The target is E2/UBC family protein E from Bacteroidota, and the sequence used here may be a single domain of it.

Target sequence: MAKSDFIDQLQALGYAVQEPATGFVAISYEIPVGKFAGQNVTMSFQVGDSFPMEPPPGPHFNPHLLPVTGGGGSHPFGAIHNSPLGTTWQYWSRPFAGHWNQTDRTVRSYLAHIRNLFATIP

Its binding site combines a helical surface with neighbouring strands and loops. Against this we start with a 64-residue minibinder, which meets it with two helices and an N-terminal loop.

Starting binder: SYSAADYRQAIEDTEVFLRHIERFIRRNAGKGLSSSEKVKRSYKENLRQLEQRLAEQEALEAAA

Folding the sequences together gives this model.
Amino acid sequence: MAKSDFIDQLQALGYAVQEPATGFVAISYEIPVGKFAGQNVTMSFQVGDSFPMEPPPGPHFNPHLLPVTGGGGSHPFGAIHNSPLGTTWQYWSRPFAGHWNQTDRTVRSYLAHIRNLFATIP
Amino acid sequence: SYSAADYRQAIEDTEVFLRHIERFIRRNAGKGLSSSEKVKRSYKENLRQLEQRLAEQEALEAAA
């Protein structure tokens, strides 16, 4: 099962995994770089049946880190939405499309993408 | 909080991805890959920030 493979890889990296809703997995996460470095959040991923062929579409965070933009706004951080996980969560629509297939398609590589998002917040 | 070892691992992971994207750009040389060049630049900036965090953490651990 794609979700259980994702969970196994998170656990191998040392994370305690929570499941806040059907199809979602979550971890406690300390932000390592960028202007939010040192902050602790809960980070969640919607893991579909296509993993590892496709990465998750983007991370969800609790609490909110940036203003919700409703899918508009200019890059780099224009695509921040309300999350189906609840009102204290926000969804960053930041697909790892275009380069996922150049990685080993692992959770470790996906987390490198997440660090890169944080490193580039203006 | 992250240890120096945690930052070294993150740096290694970032360098692996940089090698992949650099290889992709070389294979496609001359194709005007502006999005791939932008991704490469972003990962280089990420790497610079990780190296700064590592140096700070190494100093803290040495003082302890």
């Amino acid at each position: 099962m794609a979700k259980s493979d994702f969970i196994d890889q998170l656990q191998a990296l040392g994370y305690a995994v929570q499941e806040p809703a059907t199809g979602f997995v979550a971890i406690s996460y300390e932000i390592p770089v960028g202007k939010f470095a040192g902050q602790n959040v809960t980070m969640s991923f919607q893991v579909g049946d296509s993993f590892p062929m496709e990465p998750p579409p983007g991370p969800h965070f609790n609490p909110h880190l940036l203003p919700v933009t409703g899918g508009g706004g200019s890059h780099p951080f224009g695509a921040i939405h309300n999350s189906p996980l609840g009102t204290t969560w926000q969804y960053w629509s930041r697909p790892f499309a275009g380069h996922w297939n150049q990685t080993d398609r692992t959770v470790r590589s996906y987390l490198a993408h997440i660090r890169n998002l944080f490193a580039t917040i203006p | 909080s992250y240890s120096a070892a945690d930052y070294r691992q993150a740096i290694e992971d970032t360098e692996v991805f940089l090698r992949h994207i650099e290889r992709f750009i070389r294979r496609n040389a001359g194709k005007g890959l502006s999005s791939s060049e932008k991704v490469k630049r972003s990962y280089k900036e990420n790497l610079r920030q990780l190296e700064q965090r590592l140096a700070e953490q190494e100093a803290l651990e040495a003082a302890a």

At one end of the site are the target's E30, P32, V33 and G34. The helical middle offers R108, A112, H113, R115, N116 and A119, and at the other end lie F96, H99, Q102 and T103. Every structure and every effect on binding described here comes from computation, with no experiment behind it. Each mutant is made from, and compared with, the best design so far, which we call the reference.

## Mutant 1: Y2K

How is binding affected by Y2K, in the binder's N-terminal loop?

Prediction: Negatively, and by a lot. The tyrosine rests against the target's E30 and P32 and hydrogen-bonds to the E30 backbone. With lysine, the binder cannot be placed reliably. You might expect a positive charge to suit a nearby glutamate, but this spot may care more about packing than charge pairing.

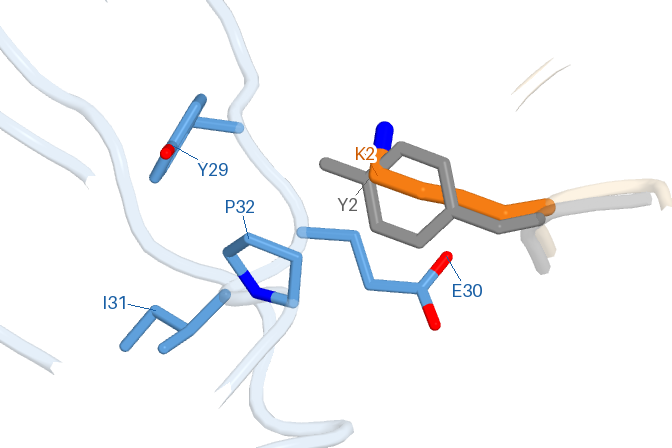
Y2K beside the target's Y29, E30, I31 and P32, with the old side chain gray, the new one orange and target residues blue. Throughout, dashed lines are the polar contacts of just the one model drawn; the text goes by what most predictions agree on, which may be fewer bonds.

## Mutant 2: Y2E and Y43K

Can you tell me whether Y2E, together with Y43K in helix 2, makes the binder hold more tightly or more loosely?

Prediction: Far more loosely. Both tyrosines touch the target in the reference, Y2 at E30 and P32, and Y43 at A112, H113 and N116. Trading two rings for charged side chains leaves no trustworthy model of the complex, and we cannot divide the blame.

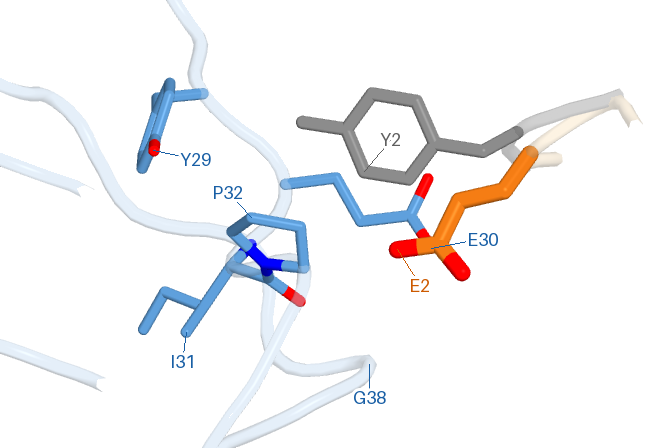
Y2E, with the mutant laid onto the reference's pose, near the target's Y29, E30, I31, P32 and G38.

## Mutant 3: Q49L and R53W

Is the mutant with Q49L and R53W, both in helix 2, a stronger binder than the reference?

Prediction: No, much weaker. The binder's Q49 lies against the target's V33 and A119 and hydrogen-bonds to the backbones of G34 and A119. Leucine keeps only the packing on A119. Tryptophan reaches the target's V33 and A37, where arginine made only glancing contacts, and the binder's Y7 gains a bond to the target's P32 backbone. These additions evidently fall short, though either change could be responsible.

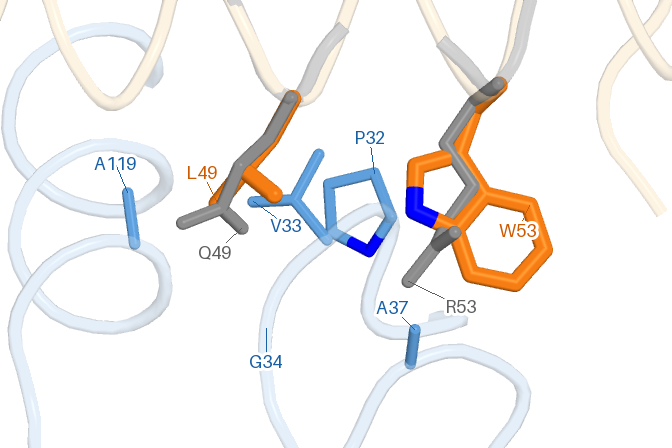
Q49L and R53W with the target's P32, V33, G34, A37 and A119.

## Mutant 4: S36L

What does S36L, in helix 2, do to binding?

Prediction: It weakens it. Serine's hydrogen bond to the target's H99 gives way to a nonpolar contact, and the binder's F17 loses touch with that histidine. A small polar side chain may suit this spot better than a bulky, greasy one.

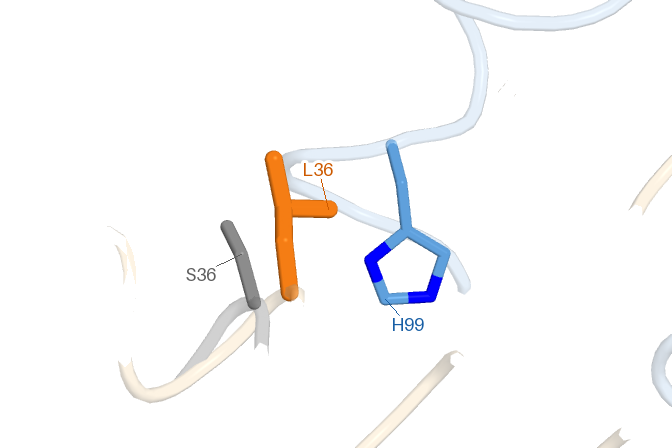
S36L next to the target's H99.

## Mutant 5: Q49H

Would you say Q49H binds more tightly or more loosely than the reference?

Prediction: More loosely. Histidine still sits against the target's V33 and A119, but makes neither of glutamine's hydrogen bonds to the G34 and A119 backbones. Perhaps a rigid polar ring is a poor bargain here when it finds no bonding partner.

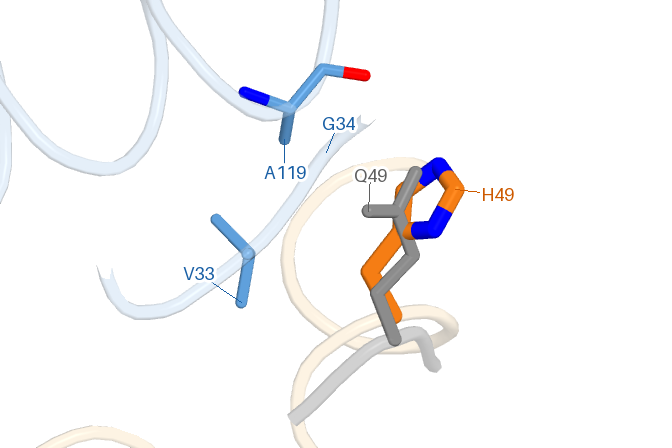
Q49H with the target's V33, G34 and A119.

## Mutant 6: F17Y

Does F17Y, in helix 1, give a stronger binder?

Prediction: No, a weaker one. Phenylalanine nestles among the target's F96, H99 and T103. Tyrosine keeps F96 and T103 but exchanges H99 for Q102, while the binder's N46 picks up the target's R115. The added hydroxyl plausibly makes the ring fit this patch less well.

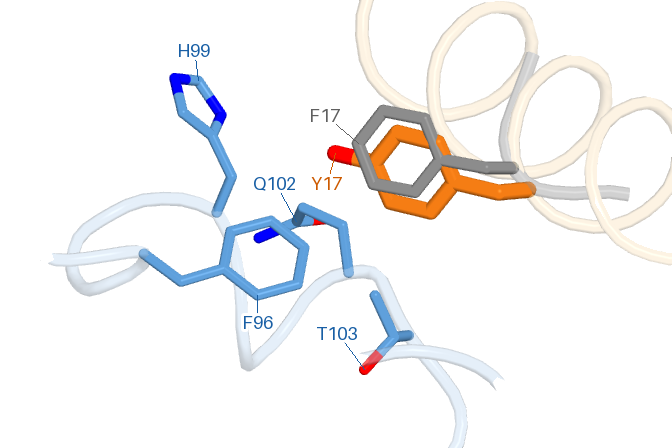
F17Y among the target's F96, H99, Q102 and T103.

## Mutant 7: E45D and R53E

How is binding affected by E45D and R53E, both in helix 2?

Prediction: Very negatively. In the reference, E45 only grazes the target's A119, and R53 its P32, G34 and A37, yet the mutant finds no convincing placement. Such faint contacts do not explain the loss. The charge reversal is a reasonable suspect, but it is not tested alone.

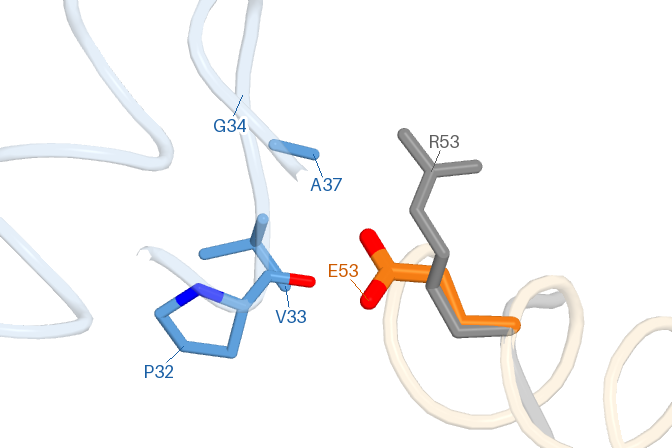
R53E, with the mutant superimposed on the reference's pose, beside the target's P32, V33, G34 and A37.

## Mutant 8: S1K and S42Y

With S1K at the N-terminus and S42Y in helix 2, is binding tighter or looser?

Prediction: Much looser. Binder position 1 keeps its bond to the target's E30, made through its own backbone. Position 42 gives up a hydrogen bond to the target's N116 and leans on T120 instead, and the binder's N46 gains contact with the target's R115. The lost bond is a plausible cause, although the lysine cannot be cleared.

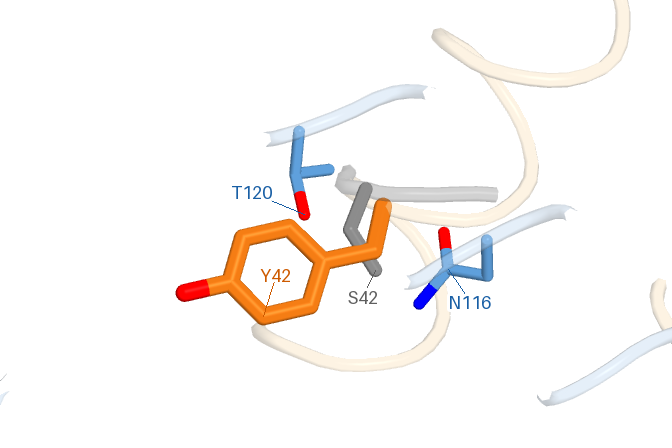
S42Y with the target's N116 and T120.

## Mutant 9: E45N

Is the E45N mutant a stronger binder than the reference?

Prediction: No, about equivalent. Asparagine hydrogen-bonds to the backbone of the target's A119, which glutamate hardly reaches, but the backbone of the binder's Y43 loses its bond to the target's N116. The two may cancel. The starting design remains our reference.

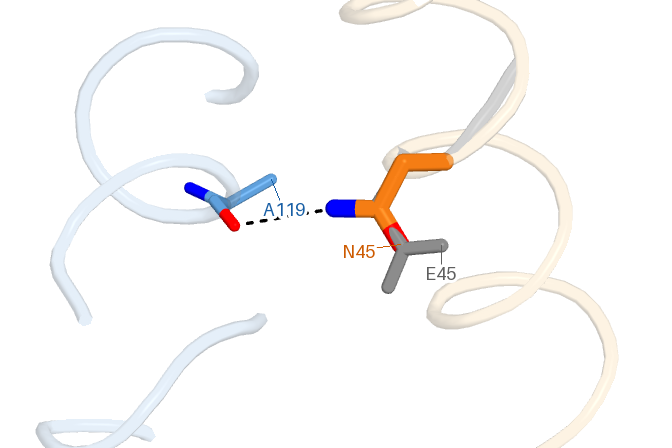
E45N beside the target's A119.

## Mutant 10: Y7F

How does binding respond to Y7F, in helix 1?

Prediction: Positively. Either ring merely brushes the target's P32, so direct contact tells us little. Elsewhere, though, the binder's R53 gains a hydrogen bond to the P32 backbone. Removing the hydroxyl may leave that backbone more available to the arginine. Y7F is carried forward into the new reference.

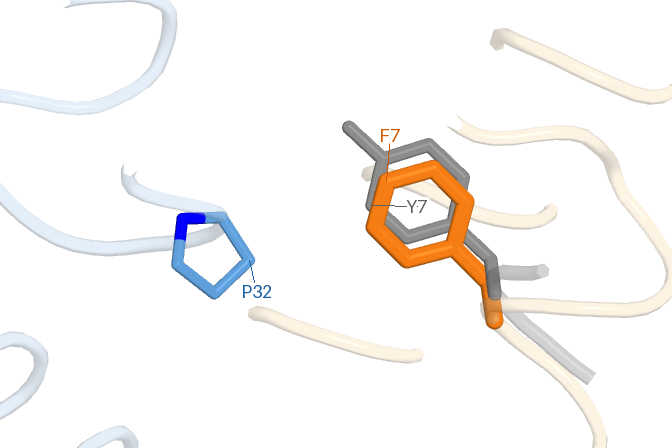
Y7F near the target's P32.

## Mutant 11: I21L and Y43W

Can you tell me whether I21L in helix 1, with Y43W in helix 2, tightens or loosens binding?

Prediction: It tightens it. Leucine touches the target's H99 just as isoleucine does. In this reference the binder's Y43 engages only the target's N116, whereas tryptophan spreads across F96, A112, H113 and N116. The larger ring probably fills this surface better, though the pair does not isolate its effect. Both changes join the reference.

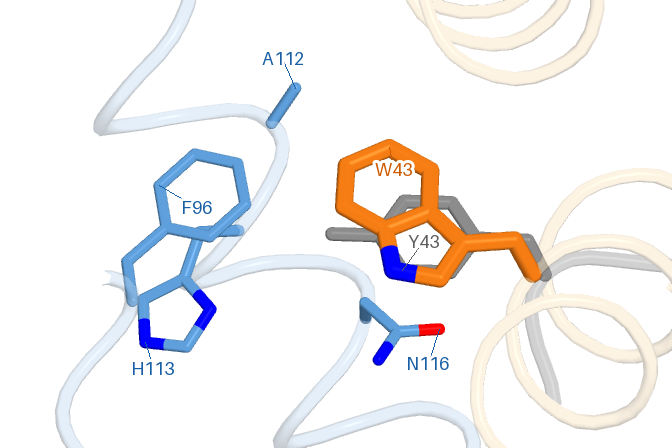
Y43W against the target's F96, A112, H113 and N116.

## Mutant 12: N46T

Does N46T, in helix 2, make a stronger binder?

Prediction: Yes, stronger. Threonine keeps asparagine's contacts with the target's N116 and A119, adds R115, and hydrogen-bonds to N116. The backbone of the binder's S42 gains a bond to N116 as well. With a hydroxyl and a methyl, threonine seems suited to bonding and packing in one small space. The reference now carries Y7F, I21L, Y43W and N46T.

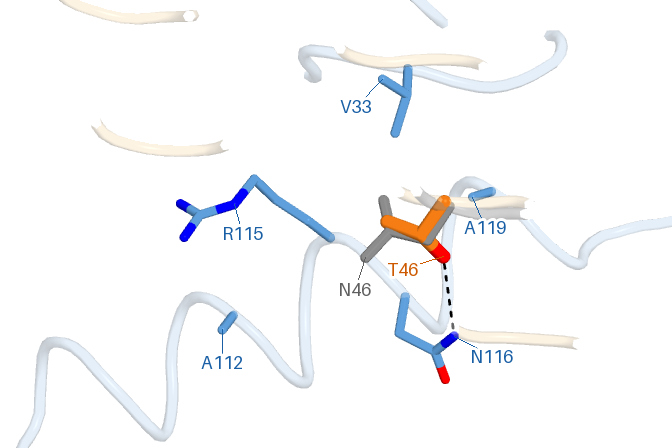
N46T with the target's V33, A112, R115, N116 and A119.

## Mutant 13: R53M

What happens to binding with R53M?

Prediction: It suffers badly. Arginine donates a hydrogen bond to the backbone of the target's P32, which methionine's side chain cannot do. Methionine finds no lasting contact, and the binder sits differently on the target. This suggests that the arginine helps hold the binder in position.

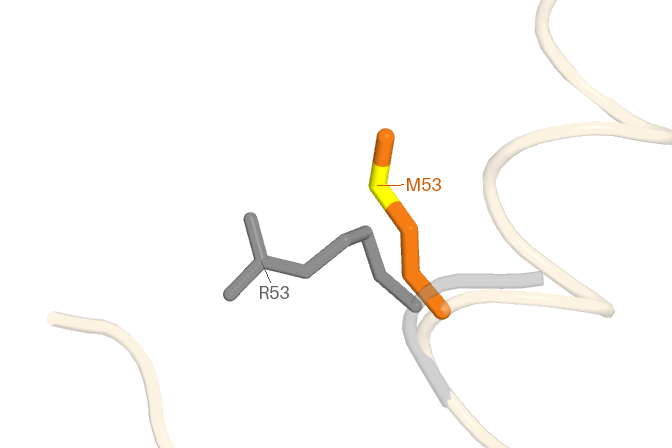
R53M, with the old binder laid onto the new pose and no target residue close enough to draw.

## Mutant 14: Y2I

Would you expect Y2I to bind more tightly or more loosely than the reference?

Prediction: Neither; it binds about as well. Isoleucine loses tyrosine's side-chain bond to the target's E30 backbone, but preserves the main-chain bond to E30 and the packing against E30 and P32. The binder's S1 adds a backbone bond to E30. An aromatic ring appears dispensable here, but the change is not kept.

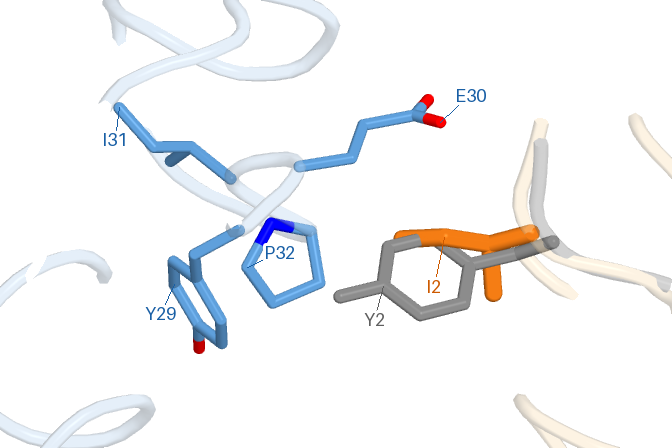
Y2I beside the target's Y29, E30, I31 and P32.

## Mutant 15: L21I and Q49I

Is the mutant with L21I and Q49I a stronger binder?

Prediction: No, roughly equivalent. Isoleucine at binder position 21 rests on the target's H99, which leucine now only skims. At position 49 it keeps the target's V33 and A119 but forfeits both hydrogen bonds, and the binder's T46 loses the target's R115. So glutamine's bonds are not indispensable in this setting, perhaps because packing at either position compensates. Neither change is kept.

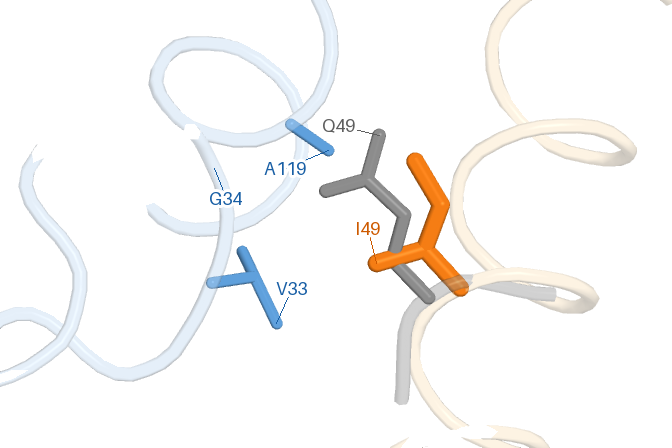
Q49I with the target's V33, G34 and A119.

## Mutant 16: Y2H

How is binding affected by Y2H?

Prediction: It isn't, really. Like tyrosine, histidine lies against the target's E30 and P32 and bonds to the E30 backbone. Its own backbone bond to E30 disappears, while the binder's S1 gains one. The loop seems to hold on much as before, and the reference stays.

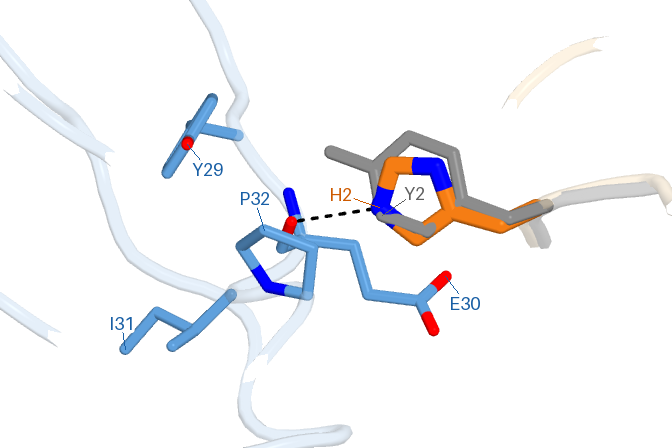
Y2H near the target's Y29, E30, I31 and P32.

## Mutant 17: Q9R

Does Q9R, in helix 1, bind more tightly or more loosely?

Prediction: Neither; it is about level with the reference. Glutamine touches the target's R108, whereas arginine, possibly repelled by the like charge, has no stable partner. That contact apparently contributes little, and we stay with glutamine.

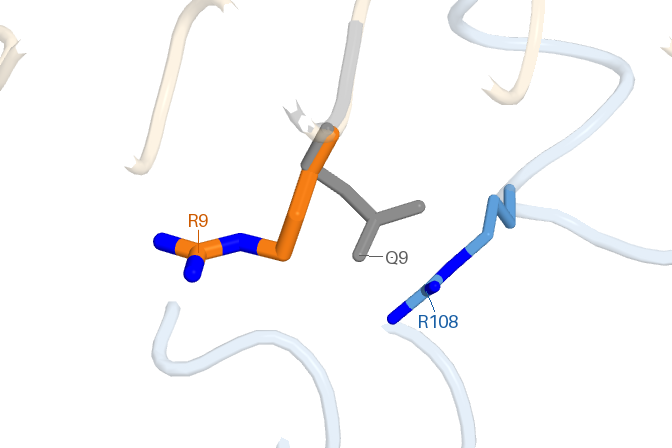
Q9R beside the target's R108.

## Mutant 18: Y2M and W43Y

Do Y2M and W43Y together make a stronger binder?

Prediction: No, a weaker one. Methionine preserves the packing on the target's E30 and P32, though not tyrosine's side-chain bond. Tyrosine at binder position 43 keeps the target's A112 and N116 but loses F96, H113 and a hydrogen bond to N116. The binder's S42 also loses its backbone bond to N116, while its R53 gains packing on the target's P32. The smaller ring looks the likelier cause, and neither change is kept.

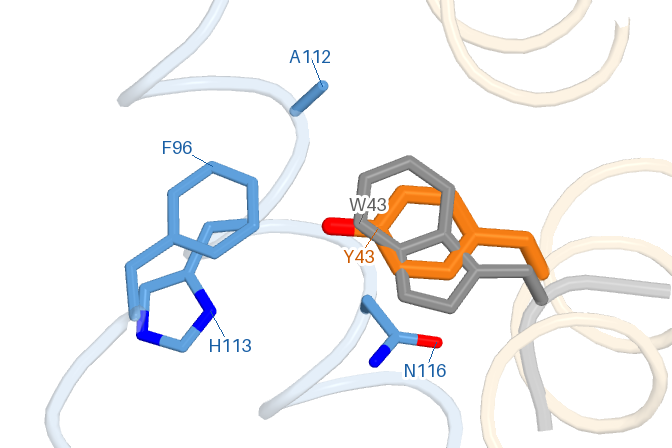
W43Y against the target's F96, A112, H113 and N116.

## Mutant 19: Y2M

What does Y2M alone do to binding?

Prediction: Very little. Methionine again gives up the side-chain hydrogen bond while keeping the main-chain bond to the target's E30 and the packing on E30 and P32. That points to W43Y as the source of the previous loss, and supports the value of tryptophan there. The reference is unchanged.

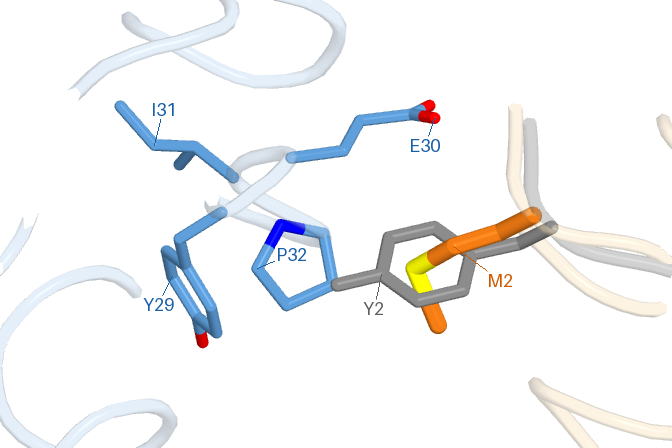
Y2M beside the target's Y29, E30, I31 and P32.

## What does this target want?

The best design overall carries Y7F, I21L, Y43W and N46T. It is predicted to bind far better than the start, and its interface is modelled with confidence.

Final binder: SYSAADFRQAIEDTEVFLRHLERFIRRNAGKGLSSSEKVKRSWKETLRQLEQRLAEQEALEAAA

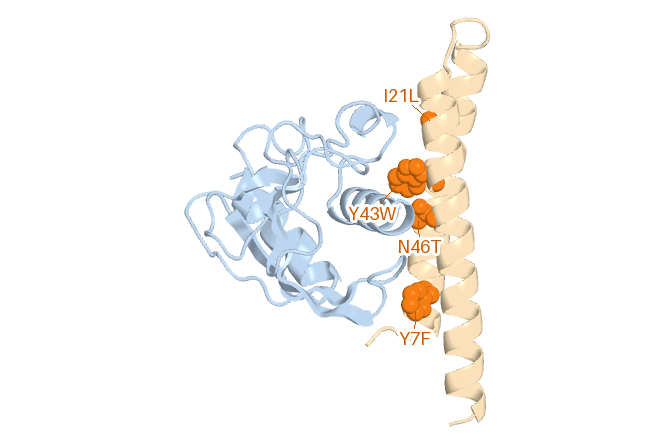
The whole final complex, with the target pale blue, the binder pale orange and the side chains that differ from the start as orange spheres.

In the middle of the site, the predictions favor surrounding the target's N116 with a broad tryptophan ring at binder position 43 and small hydroxyl-bearing side chains at 42 and 46. Nearby, the binder's D13 forms salt bridges with the target's R108 and R115, although no mutant tests their worth. Around the target's H99, the preference is for phenylalanine over tyrosine at binder position 17, and serine over leucine at 36.

Near the target's P32, the predictions favor phenylalanine at binder position 7 and arginine at 53, which can bond to the target's backbone. Position 2 needs a side chain that packs, and tyrosine, isoleucine, histidine and methionine serve about equally in the final design. Glutamine suits position 49, where histidine does worse and isoleucine is tolerated alongside L21I.

What should you avoid? The largest predicted losses from single changes come with lysine at binder position 2 and methionine at 53. Every mutant that replaces R53 fares far worse, as do the pairs Y2E with Y43K and S1K with S42Y. Above all, the predictions favor adding bulk where it finds more surface to cover, as at position 43, while preserving the hydrogen bonds to the target's N116 and P32.